Biochemist: The target is a DUF2795 domain-containing protein from Methanosarcina, with this sequence: MQASSAAEVQSSMQEAVQAFREIRYPVTKNQLIEKAKSMNARSEVIQAIEGIPDREYNNAADVLKQFEGIQRAIEALRELKYPSTKSQLIEHAKKHDARSEVIRALEKFPDREYNNTADVLMEFRGKFQSQ

The starting design is a 73-residue minibinder: SRLKELKKEYKKYKKIFKKLVKKALKIDKKLEKDPDNEELQEELVETAFKGIVAFHHAYSRILQIEAVKEALQ

Backbone model:
Amino acid sequence: MQASSAAEVQSSMQEAVQAFREIRYPVTKNQLIEKAKSMNARSEVIQAIEGIPDREYNNAADVLKQFEGIQRAIEALRELKYPSTKSQLIEHAKKHDARSEVIRALEKFPDREYNNTADVLMEFRGKFQSQ
Amino acid sequence: SRLKELKKEYKKYKKIFKKLVKKALKIDKKLEKDPDNEELQEELVETAFKGIVAFHHAYSRILQIEAVKEALQ
Repeated sequence: MQASSAAEVQSSMQEAVQAFREIRYPVTKNQLIEKAKSMNARSEVIQAIEGIPDREYNNAADVLKQFEGIQRAIEALRELKYPSTKSQLIEHAKKHDARSEVIRALEKFPDREYNNTADVLMEFRGKFQSQ
Repeated sequence: SRLKELKKEYKKYKKIFKKLVKKALKIDKKLEKDPDNEELQEELVETAFKGIVAFHHAYSRILQIEAVKEALQ
């Protein structure tokens, strides 16, 4: 039987649950990262947490909601043609029914040209990793 | 094709992520009324961090799709 990406994803999910089971809230971003490292969590989990705002989190749902915001930004920017200016990013996001939180985040982007989707998504992560 | 498979995987993990977000928000609401419920606290952690993993797999597929598109131009 060939190992599938679904099986790897399920295993990764169980490893993440095990690593974070013992967290006591409230918790800071750095405490989440330190716990993940001490439990040898996969780098994908650590990288995801590094992208969230540097603040206190009151429970696991509070942490998860940060990723919902990023996912909505990804949906709002689908099919975008590059290069694009900040204004074009915002216009495209509005056309694709982006939530106001996505629009407000885009309004804080540097006023420059963006050359591809990775460039835009790194700006979201760089903003969250501005520590 | 590689692009077709990547798009299919993105859609799958996005759907999983959305379901886990909805579930986590429902658990969080129950905890507002029953904050010391240890079983709900554990279920919330399980749901939320499975959701984070699903998000990552969806996100990585978008980056791979863009990389493949750039290689094809």

What does the site look like?

Structural biologist: The binder's two helices lie against a mostly helical surface. The target offers nonpolar side chains such as Met13, Phe20, Leu64, Phe67 and Ile74, alongside polar ones such as Glu68, Gln71 and Glu75. All structures and outcomes here are computed, and none is confirmed by experiment.

Biochemist: What happens when the binder's isoleucine 16 goes to leucine?

Structural biologist: Computed binding goes up, so Leu16 is kept. Both side chains, on the first helix, only graze the target's Met13. The binder's Phe17 gains contact with the target's Leu64, but the contacts offer little explanation.

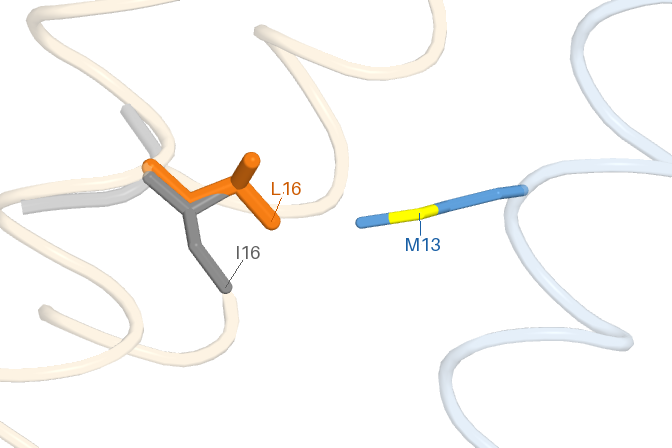
Isoleucine 16 to leucine beside Met13, with the old side chain gray, the new one orange and target residues blue. These views use one predicted model apiece and draw its polar contacts as dashes; the text goes by what most predictions agree on, which may be fewer bonds.

Biochemist: And lysine 18 to phenylalanine?

Structural biologist: That is computed to be favorable and carries forward. Lys18 has no lasting contact, whereas Phe18 lies against the target's Glu68, Gln71 and Arg72. Even polar side chains have nonpolar stems, which probably give the ring a surface to cover.

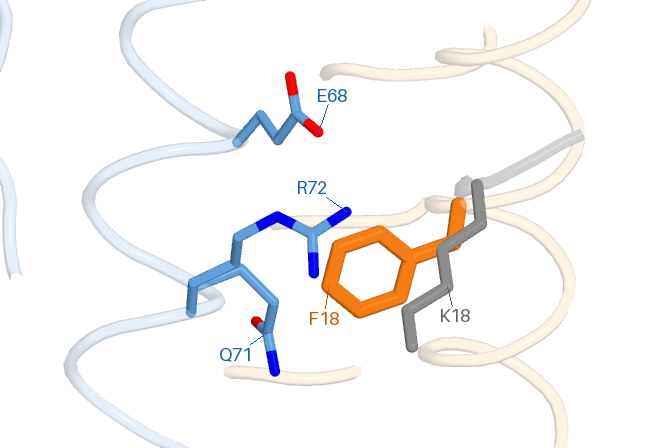
Lysine 18 to phenylalanine, with the target's Glu68, Gln71 and Arg72.

Biochemist: What about valine 45 to asparagine, on the second helix?

Structural biologist: Computed binding rises, and Asn45 stays. Valine merely brushes the target's Phe20, Arg21 and Ala60. Asparagine hydrogen-bonds to Tyr25 and the backbone of Phe20, suggesting that its amide satisfies polar groups that valine cannot.

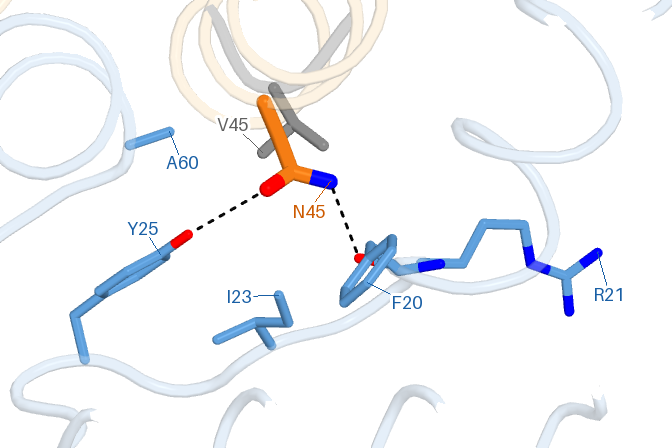
Valine 45 to asparagine, with the target's Phe20, Arg21, Tyr25 and Ala60.

Biochemist: How does alanine 24 to valine fare?

Structural biologist: Computed binding is essentially unchanged, so Ala24 remains. Valine sits more fully against the target's Ala61 and Leu64, but the binder's Asp28 loses its hydrogen bond to the target's Asn59, and both Asp28 and Leu44 leave Ala61. Gains and losses may cancel.

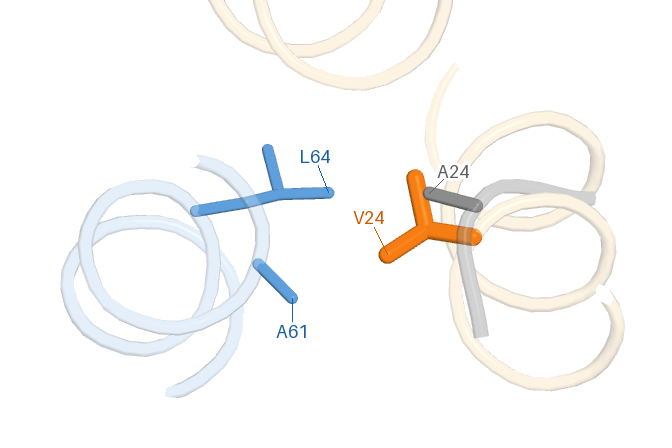
Alanine 24 to valine, with the target's Ala61 and Leu64.

Biochemist: What does lysine 7 to glutamate do?

Structural biologist: It is computed to be favorable and joins the best design so far. Lys7, early in the first helix, has no steady partner, while Glu7 forms a salt bridge with the target's Arg78. Opposite charges are the likely reason, and the binder's Ile62 now meets Arg78 too.

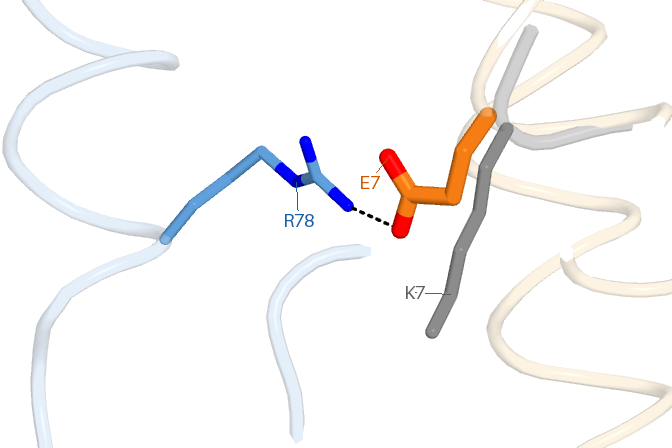
Lysine 7 to glutamate, with the target's Arg78.

Biochemist: And phenylalanine 55 to arginine?

Structural biologist: Computed binding drops sharply, so the substitution is discarded. From the second helix, Phe55 rests on the target's Phe67, Ile70, Gln71 and Ile74, while arginine keeps only Phe67. This largely nonpolar patch probably suits a ring far better than a charge that needs water or a partner.

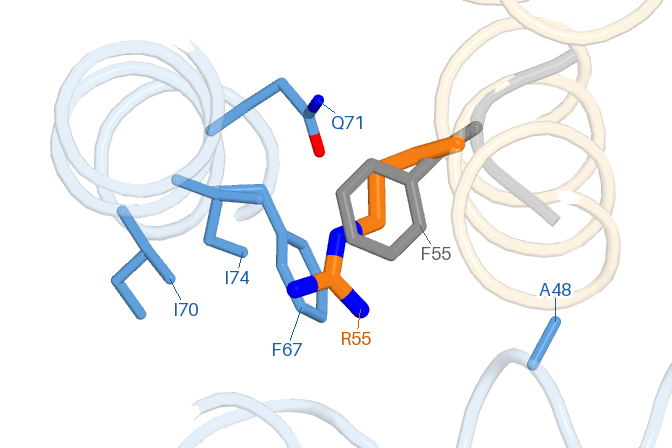
Phenylalanine 55 to arginine, with the target's Phe67, Ile70, Gln71 and Ile74.

Biochemist: What about isoleucine 62 to valine?

Structural biologist: The variant is computed to be neutral, and Ile62 stays. Either residue reaches the target's Arg78, Thr117 and Leu121, so isoleucine's extra carbon seems dispensable.

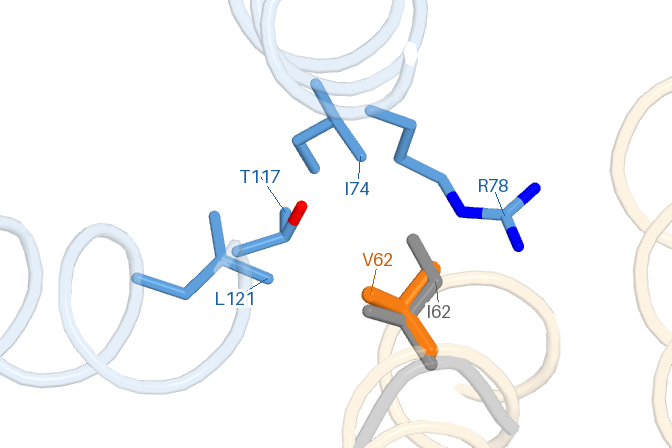
Isoleucine 62 to valine, with the target's Arg78, Thr117 and Leu121.

Biochemist: Suppose leucine 16 goes back to isoleucine?

Structural biologist: Computed binding hardly moves, and Leu16 is retained. In the best design so far, leucine sits against the target's Met13, which isoleucine only skims. Leucine's earlier advantage therefore seems to depend on the surrounding sequence, or to be less than firm.

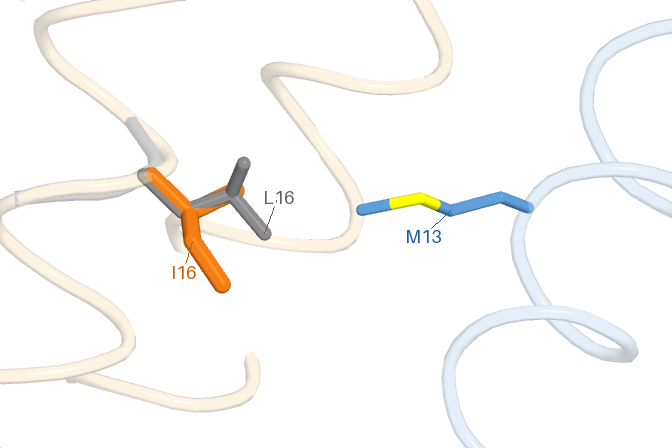
Leucine 16 to isoleucine, with the target's Met13.

Biochemist: And tyrosine 13 to leucine?

Structural biologist: Computed binding holds level, leaving Tyr13 in place. Both side chains contact the target's Val9 from the first helix, so nonpolar surface appears sufficient, without a ring or hydroxyl.

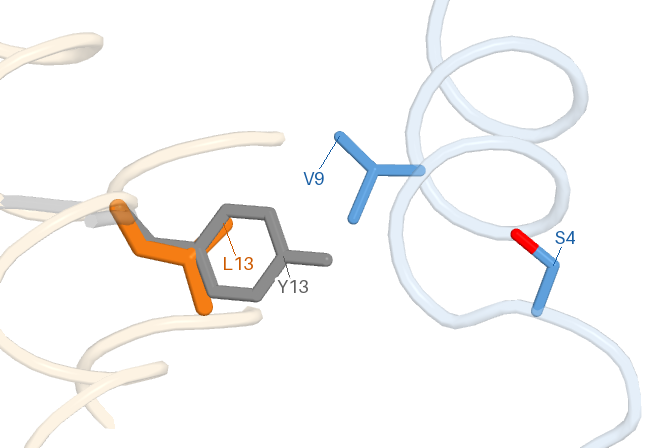
Tyrosine 13 to leucine, with the target's Ser4 and Val9.

Biochemist: How about phenylalanine 17 to tryptophan?

Structural biologist: That is computed to be strongly unfavorable, so Phe17 remains. Both rings touch the target's Phe67, Glu68 and Gln71. Elsewhere, despite some new contacts, the binder's Val21, Phe55 and Tyr59 lose the target's Glu68, Ile74 and Arg125, respectively. The larger ring may shift how the helices sit.

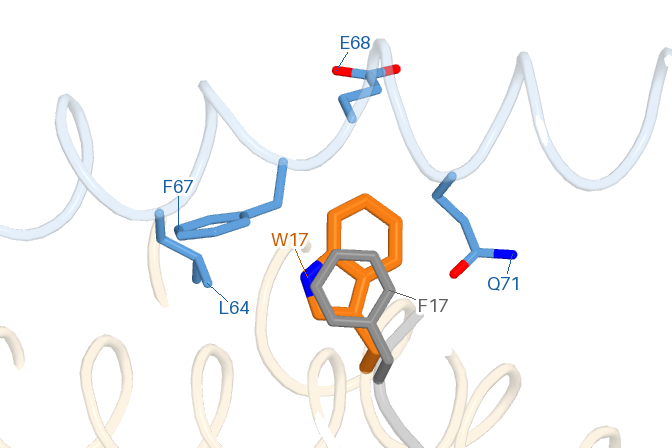
Phenylalanine 17 to tryptophan, with the target's Phe67, Glu68 and Gln71.

Biochemist: What comes of glutamate 46 to leucine?

Structural biologist: Computed binding goes down, and leucine is rejected. Glu46 leans on the target's Val17, and leucine adds Gln18 and Arg21. However, the binder's Phe49, Val53 and His57, along the same helix, lose the target's Ala16, Ser12 and Val9. The local gain may come at the expense of that stretch.

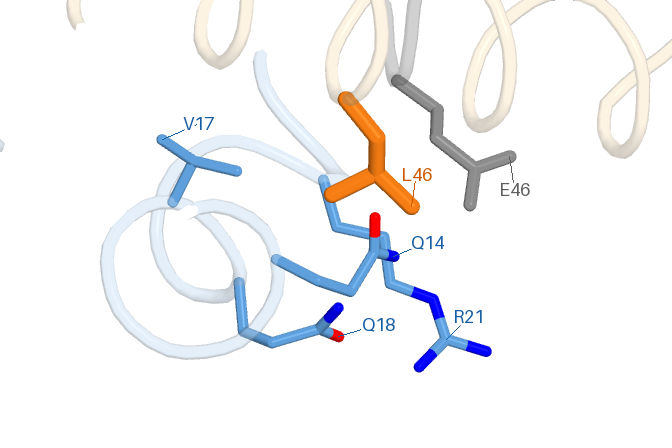
Glutamate 46 to leucine, with the target's Val17, Gln18 and Arg21.

Biochemist: And lysine 50 to leucine?

Structural biologist: It is computed to be unfavorable, so Lys50 stays. Lysine already lies along the target's Met13 and Val17. Leucine keeps those and adds Gln14, but the binder's Phe49 and Val53 again lose Ala16 and Ser12. A branched side chain may fit here less easily than a slender, flexible one.

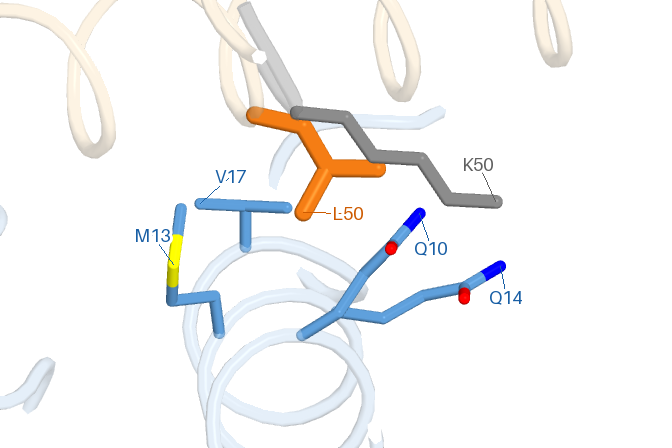
Lysine 50 to leucine, with the target's Met13, Gln14 and Val17.

Biochemist: What about glutamate 7 to arginine?

Structural biologist: Computed binding falls, and Glu7 is kept. The salt bridge to the target's Arg78 disappears, and arginine, like the original lysine, finds no stable partner. All three residues fit a preference for negative charge here.

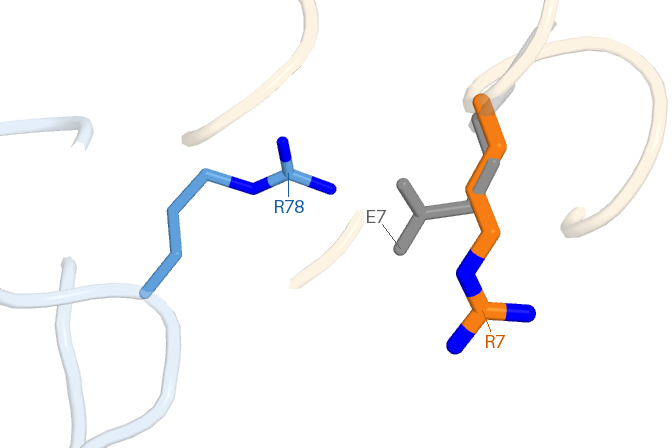
Glutamate 7 to arginine, with the target's Arg78.

Biochemist: How does aspartate 28 to tyrosine turn out?

Structural biologist: This variant lowers computed binding and is set aside. Tyrosine preserves aspartate's hydrogen bond to the target's Asn59 and its contact with Ala61, and also rests against Asn59. Yet the binder's Leu25 and Tyr59 lose contacts with the target's Lys65 and Arg125, perhaps because the ring nudges the binder out of position.

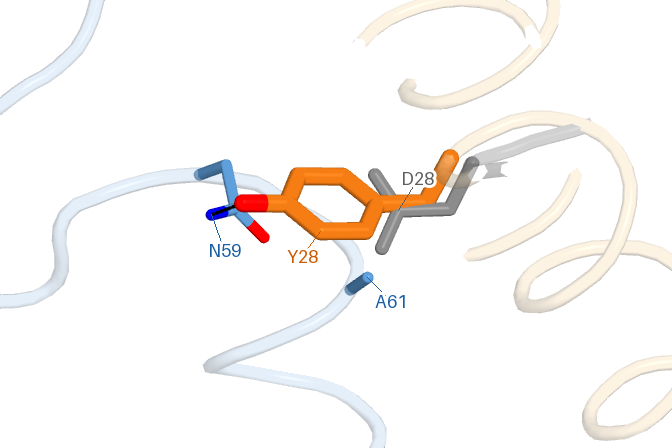
Aspartate 28 to tyrosine, with the target's Asn59 and Ala61.

Biochemist: And alanine 48 to leucine?

Structural biologist: The substitution is computed to be unfavorable, so Ala48 remains. Alanine sits against the target's Ala60 and Leu64, and leucine also reaches Phe20 and Val63. Meanwhile the binder's Tyr13, Phe49 and Lys50 lose the target's Val9, Ile23 and Val17. A small side chain probably lets the second helix lie close.

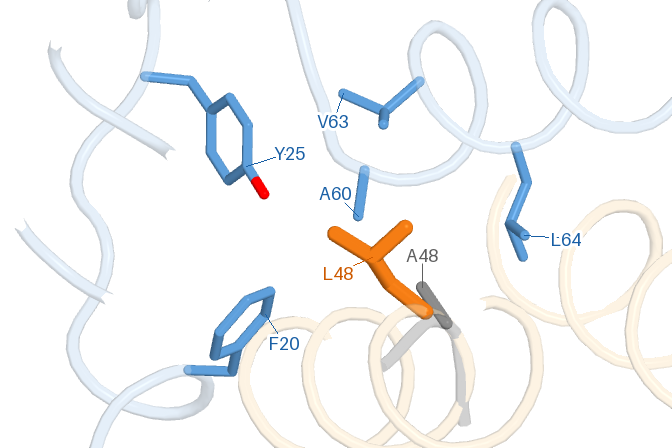
Alanine 48 to leucine, with the target's Phe20, Ala60, Val63 and Leu64.

Biochemist: What does glutamate 46 to lysine do?

Structural biologist: Computed binding stays about the same, and Glu46 is retained. Lysine contacts the target's Val17 just as glutamate does, so the sign of the charge seems unimportant. Phe49 loses the target's Ala16 here too, so that loss alone cannot explain leucine's result.

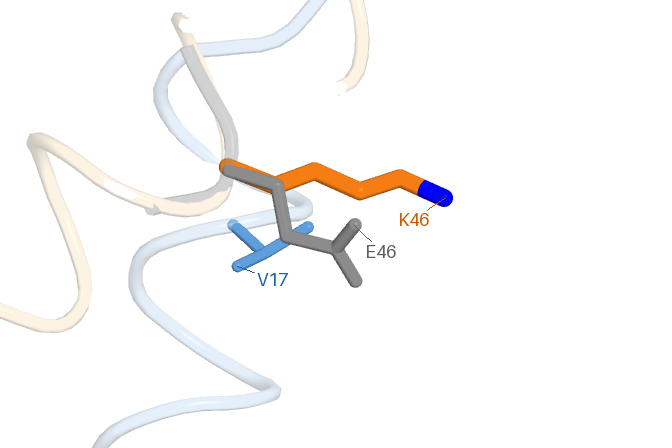
Glutamate 46 to lysine, with the target's Val17.

Biochemist: Which design comes out best overall?

Structural biologist: The one combining Glu7, Leu16, Phe18 and Asn45. Its computed binding is far above that of the start, and its interface is predicted with confidence. Its sequence is: SRLKELEKEYKKYKKLFFKLVKKALKIDKKLEKDPDNEELQEELNETAFKGIVAFHHAYSRILQIEAVKEALQ

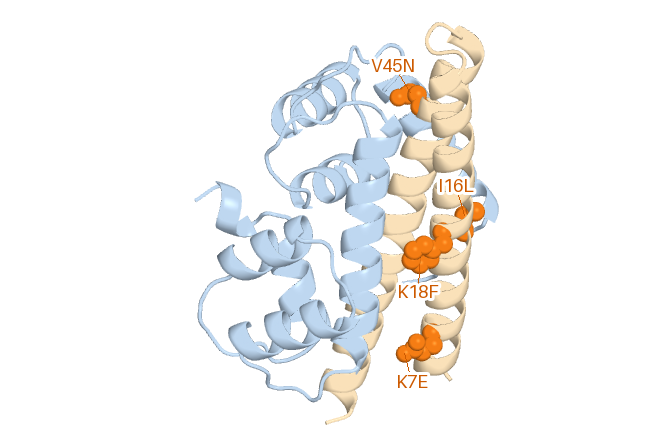
The whole final complex, with the target pale blue, the binder pale orange and side chains that differ from the start as orange spheres.

Biochemist: So what does this target want from a binder?

Structural biologist: The predictions favor phenylalanines at binder positions 17 and 55, against the surface around the target's Phe67 and Gln71, and another at 18, reaching Glu68 and Arg72. They also favor a negative charge at 7, facing the target's Arg78, and an amide at 45 that hydrogen-bonds to the backbone of the target's Phe20.

Position 48 does better small, and position 50 prefers lysine to leucine. Positions 13, 16, 24 and 62 tolerate the nonpolar alternatives tried, and 46 accepts either charge.

The predictions argue against arginine at 55, positive charge at 7, tryptophan at 17, tyrosine at 28 and leucine at 46, 48 or 50. In several of these variants a side chain touches more of the target while contacts elsewhere are lost, so extra contact is favored only where the rest of the interface can accommodate it.